Biochemist: A tyrosine on one of the target's helices is surrounded by binder side chains. The target is a putative PadR family transcriptional regulator from Bacillota, possibly just one domain, and its partner is a 79-residue minibinder.

Target: MVEGEMLKGVLKILVLKLISNEDLYGYALVKKLTQQSDGLVTIKEGTLYPILHSFEQSKDVSSYWQESETGRKRKYYQITEQGKETLKELITKWRQLETATNNVLGG

Starting binder: SSKMAEIEKKHAKHFKELMKTVAKIKAEHRRKVAEKRAAGQDSDAAIDALKAEQLDNFTDAYADFFGKMGVAKKRILSQ

The predicted pose of the binder on its target:
């Protein structure tokens, strides 16, 4: 399991990317993150919800409630146009970090 | 500042309350999973439904927590 403060920035990018592909509620996000990382990346509620809150506060993500099959309302997260621009910036910075890290590590 | 210290103290109180609620949600989830397993009703779909319910409960708890943090900050800063 890979999780911690060193990964929080990466998790923000991954969460926003998943939401950019489709509107998702909390468990759907957790499931897709695990599935698409082949189980190498998981996220706990204590990391997930602060990330989602931060994106709502910055207006990179909006939310709406929709009734589930069980009658319970679920909060779905949707990327905004601003969020699409933020995602592009985050991916760019990630690739710069990847290059810098490889240069320092020799790899 | 004195106001920032007061805000931090209030936020710490709300965070402690949130952690108690989170612990309750986790305990309830474990209990429900154990009940399904004991009854032989622990299909993948049944366990997935319980996981989704747990996350829905976390969503509510965190929404309440963030709401309280915002209200406390606004009140103290306006004093």
């Amino acid at each position: 399991m890979v999780e911690g403060e060193m990964l929080k920035g990466v998790l923000k990018i991954l969460v926003l990317k998943l939401i950019s592909n489709e509107d998702l509620y909390g468990y759907a996000l957790v499931k897709k993150l695990t599935q698409q990382s082949d189980g190498l990346v998981t996220i706990k509620e204590g990391t997930l919800y602060p990330i989602l809150h931060s994106f709502e506060q910055s207006k990179d993500v909006s939310s709406y409630w929709q009734e589930s099959e069980t009658g319970r309302k679920r909060k779905y997260y949707q990327i905004t146009e601003q969020g699409k621009e933020t995602l592009k910036e985050l991916i760019t910075k990630w690739r710069q970090l990847e290059t810098a890290t490889n240069n320092v590590l020799g790899g | 500042s004195s106001k920032m210290a007061e805000i931090e103290k209030k936020h710490a109180k709300h965070f402690k309350e949130l952690m108690k609620t989170v612990a309750k949600i986790k305990a309830e989830h474990r209990r429900k999973v154990a009940e399904k397993r004991a009854a032989g009703q622990d299909s993948d779909a049944a366990i997935d439904a319980l996981k989704a319910e747990q996350l829905d409960n976390f969503t509510d708890a965190y929404a309440d927590f963030f709401g309280k943090m915002g209200v406390a900050k606004k009140r103290i800063l306006s004093q």

Structural biologist: That is target Y49, contacted by L55, F58, T59, Y62 and F66 on the binder's second helix. All structures and binding effects here are computed, not measured, and may be mistaken.

Biochemist: Hypothetically, would D60H make binding worse or better?

Structural biologist: Far worse, by prediction. Binder D60 forms a salt bridge with target R72, which mostly neutral histidine cannot replace. The variant has no reliable placement, so the cause is uncertain.

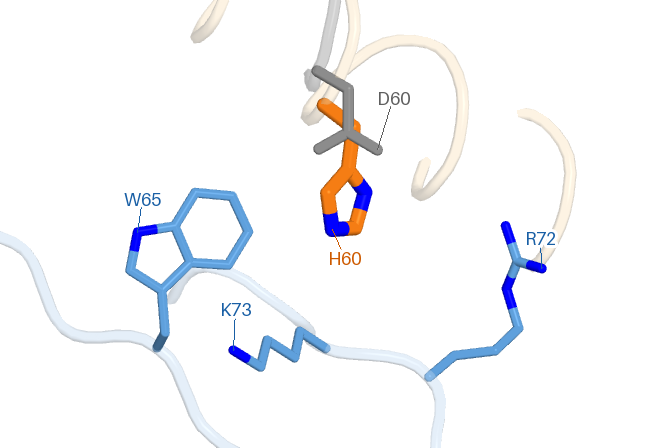
D60H near target W65, R72 and K73, with the old side chain gray, the new orange and the target's residues blue. Dashes in these pictures mark polar contacts in a single prediction; the discussion ignores those that don't recur across predictions.

Biochemist: Is E53D+F66E an upgrade or a downgrade?

Structural biologist: A large predicted downgrade. Binder E53 only grazes target R72, while F66 rests against target Y49, P50 and H53. No convincing complex emerges. Putting a charge on that ring-rich patch may be costly, but the mutations are not separated.

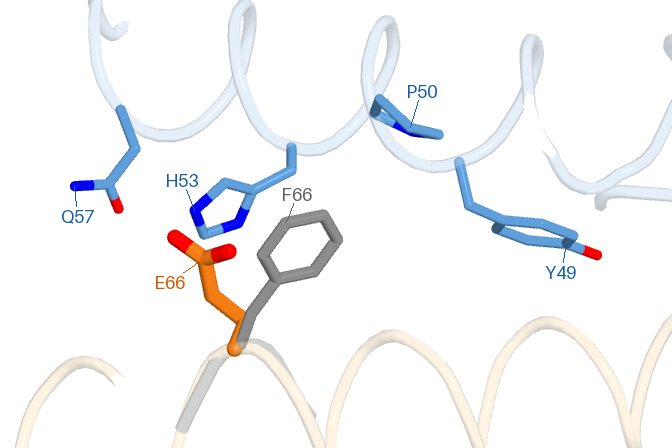
F66E overlaid on the earlier pose, near target Y49, P50, H53 and Q57.

Biochemist: Does F58L give better affinity than the best design so far?

Structural biologist: No, far poorer predicted affinity. Binder F58 lies against target E45 and Y49. With the smaller leucine the docking is uncertain; this interface may have little packing to spare.

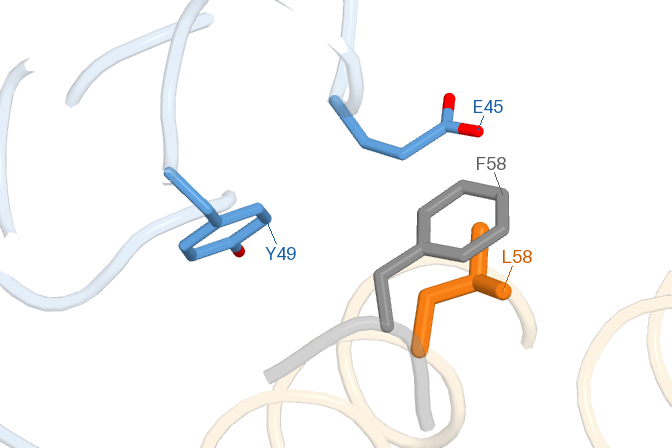
F58L beside target E45 and Y49.

Biochemist: Is D44E+D60H likely to be harmful?

Structural biologist: No, it is predicted to be neutral. Binder position 44 makes no lasting contact either way, and H60 trades the salt bridge to target R72 for packing against target W65 and K73. That bridge therefore seems dispensable, and the contacts don't explain why D60H alone fares so differently.

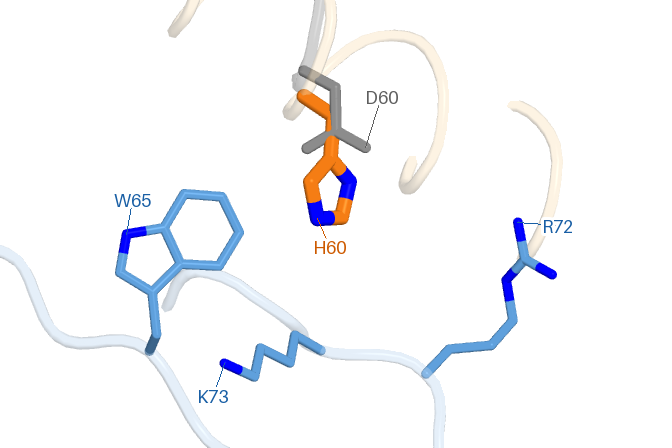
D60H near target W65, R72 and K73.

Biochemist: Can D56Q out-bind the best design so far?

Structural biologist: No, it is predicted to fall far short. Binder D56 packs and forms salt bridges with target R72 and R74, with a backbone hydrogen bond to R72 too. Glutamine leaves no dependable pose, probably because those arginines favor a negative partner.

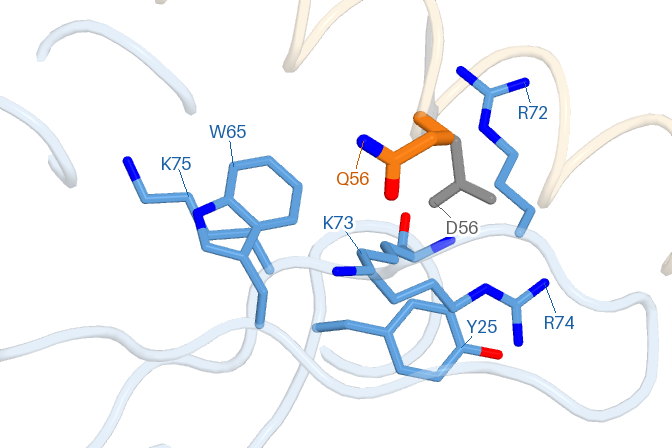
D56Q overlaid on the earlier pose, near target R72, R74 and K75.

Biochemist: Would A52K+F58H weaken binding or strengthen it?

Structural biologist: Weaken it greatly, in the prediction. Binder A52 sits against target Y27, and F58 against target E45 and Y49. The variant cannot be placed reliably. Lysine may crowd the first spot, or histidine may be too polar for the second.

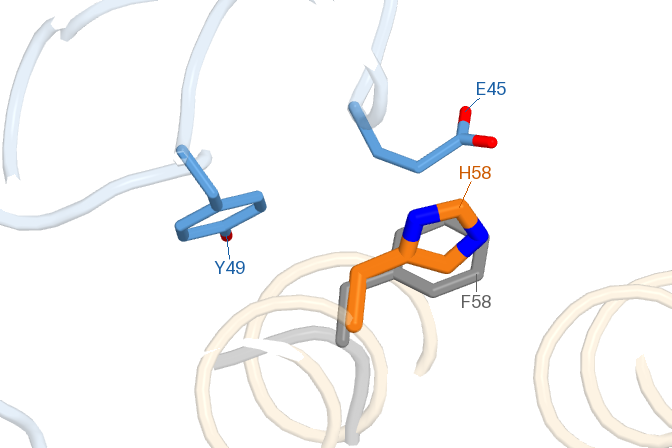
F58H overlaid on the earlier pose, beside target E45 and Y49.

Biochemist: Is A52V+F66I a step up or down?

Structural biologist: A large predicted step down. Both residues stay nonpolar, yet no clear binding mode remains. Shape may matter against target Y27 or the Y49, P50 and H53 patch, and both replacements are beta-branched, which helices disfavor.

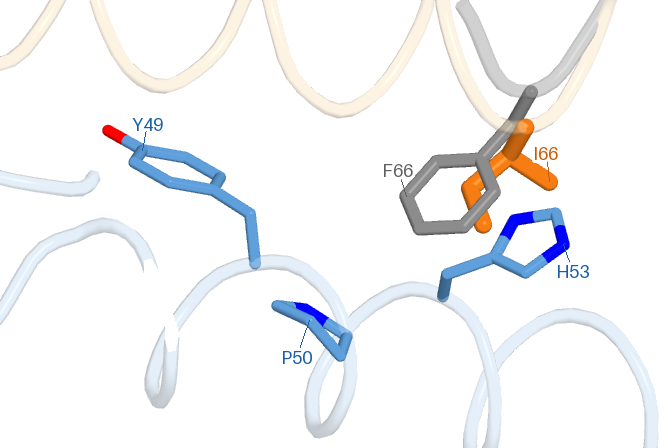
F66I overlaid on the earlier pose, near target Y49, P50 and H53.

Biochemist: Does A52V+D56Y improve affinity?

Structural biologist: No, predicted affinity is far poorer, again without a trustworthy pose. Valine adds bulk beside target Y27, and tyrosine removes the charge facing target R72 and R74. The latter echoes D56Q, though either mutation could be responsible.

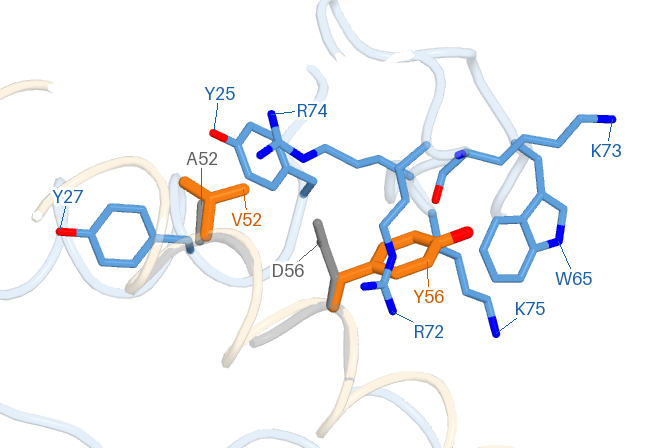
A52V+D56Y overlaid on the earlier pose, near target Y27, R72 and R74.

Biochemist: Is A63D likely to hurt binding?

Structural biologist: No, a large benefit is predicted. Binder A63 has no consistent contact, whereas aspartate packs against target K75 and forms a salt bridge with it. That apparently outweighs the nearby like charge of target E56. This becomes the best design so far.

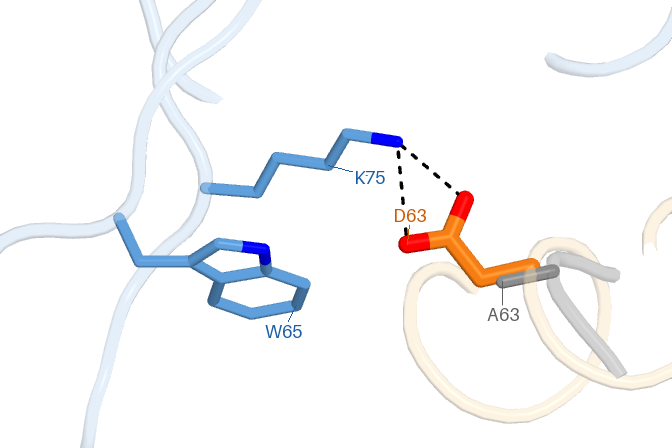
A63D near target W65 and K75.

Biochemist: Can adding L55W+F58L out-bind it?

Structural biologist: Yes, by prediction it can, and both mutations carry forward with A63D. Binder L55 touches target G26, Y27 and Y49. Tryptophan gives up G26 but adds target V30, K44, E45 and L48, keeping the backbone hydrogen bond to Y49. L58 retains phenylalanine's partners, while D63 keeps its salt bridge but no longer packs against target K75 or sits near target E56. The broad indole may compensate for the smaller leucine, though W55 is not tested alone.

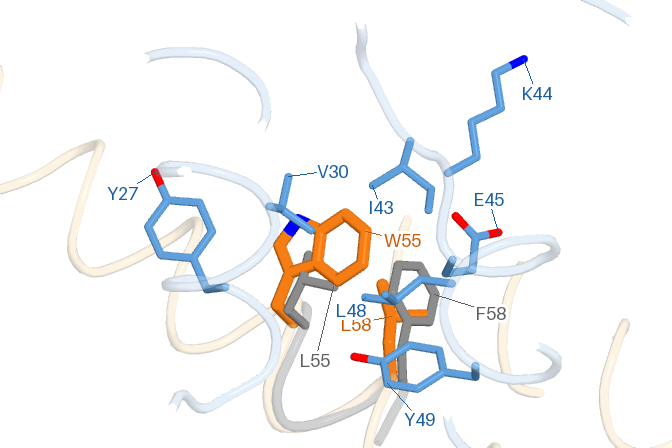
L55W+F58L among target Y27, V30, K44, E45, L48 and Y49.

Biochemist: Would N57Q make that design worse or better?

Structural biologist: Neither, by prediction, so it is not kept. Binder N57's hydrogen bond to target R72 disappears, but binder E53 gains a salt bridge to that arginine, perhaps offsetting the loss.

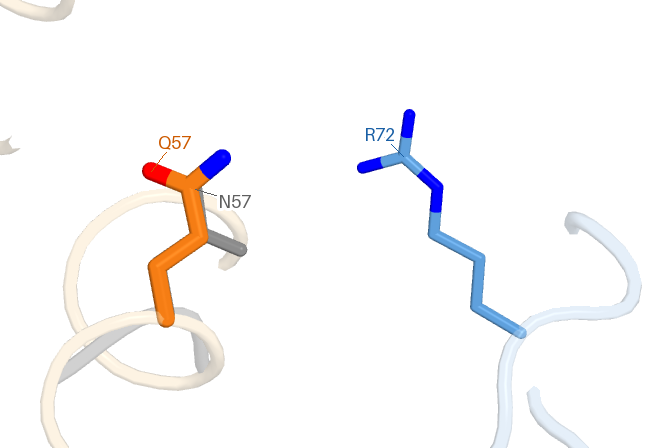
N57Q beside target R72.

Biochemist: Is D48E an upgrade or a downgrade?

Structural biologist: A predicted sideways move, also not kept. Glutamate preserves the hydrogen bond and packing with target Y27 and the salt bridge to target K31. Binder W55 loses touch with target L48, at no evident cost.

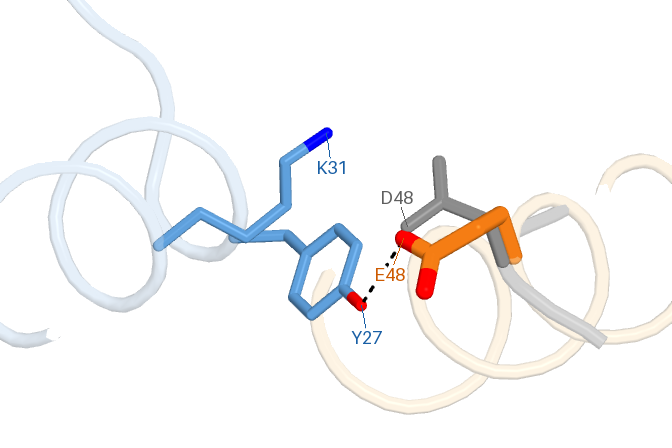
D48E beside target Y27 and K31.

Biochemist: Does D48A give better affinity?

Structural biologist: No, predicted affinity is about equal, so D48 stays. Alanine drops the bonds to target Y27 and K31 and merely brushes Y27, while binder D56 regains a backbone hydrogen bond to target R72. The lost bonds seem to contribute little, perhaps because water competes for them.

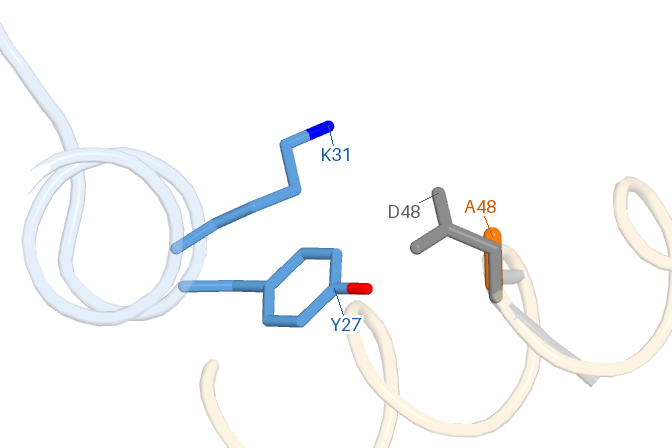
D48A beside target Y27 and K31.

Biochemist: Is T21S+D60H likely to be harmful?

Structural biologist: No, it is predicted to be neutral, and neither mutation is kept. Binder position 21, on the first helix, has no lasting target contact before or after. By now D60 has none either, and histidine adds packing against target W65 without apparent benefit.

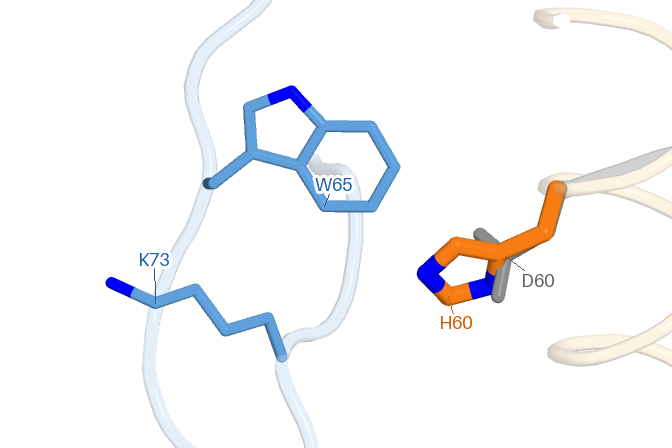
D60H near target W65 and K73.

Biochemist: Can L58F+D63N out-bind the best design so far?

Structural biologist: No, the prediction is a tie, so nothing changes. Binder F58 contacts target E45 and Y49 as leucine does, and binder V22 gains contact with E45. N63 replaces the salt bridge to target K75 with a hydrogen bond. A neutral polar partner may suffice there, or the two mutations may cancel.

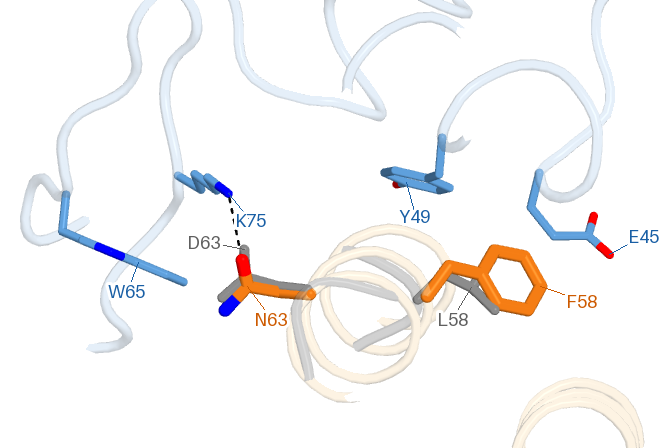
L58F+D63N near target E45, Y49, W65 and K75.

Biochemist: Would D48E+D56P make binding worse or better?

Structural biologist: Far worse, by prediction, with no credible docking. D48E alone is neutral, which points to proline. It removes binder D56's salt bridge to target R74 and probably distorts the helix carrying most of the interface.

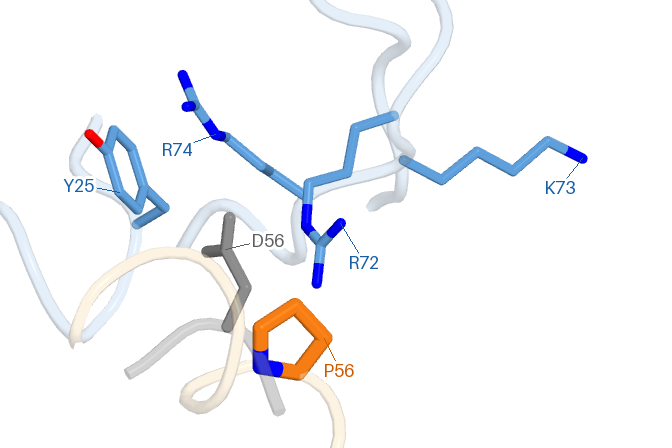
D56P overlaid on the earlier pose, near target Y25, R72, K73 and R74.

Biochemist: Which design is best overall?

Structural biologist: L55W+F58L+A63D, predicted to bind far better than the start, with a confidently modelled interface.

Final binder: SSKMAEIEKKHAKHFKELMKTVAKIKAEHRRKVAEKRAAGQDSDAAIDALKAEQWDNLTDAYDDFFGKMGVAKKRILSQ

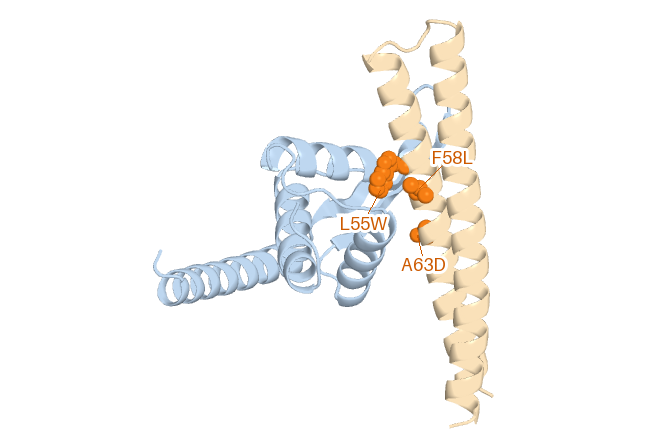
The final complex, with the target pale blue, the binder pale orange and the side chains at mutated positions 55, 58 and 63 as orange spheres.

Biochemist: What does this target want from a binder?

Structural biologist: The predictions favor a helix that covers target Y49 with nonpolar and aromatic side chains. Binder W55 spans target Y27 to Y49, supported by L58, Y62, F66 and a hydrogen bond from T59. Position 58 accepts leucine or phenylalanine in the designs with W55, but leucine fares badly in the starting design.

They also favor aspartate at binder 56, facing target R74, and aspartate, or possibly asparagine, at 63, facing target K75. Binder 48 and 57 tolerate the changes tried, and 60 depends on context. Avoid losing the charge at 56 or putting proline there. Keeping 52 small and 66 aromatic looks prudent, though that evidence comes only from paired mutations.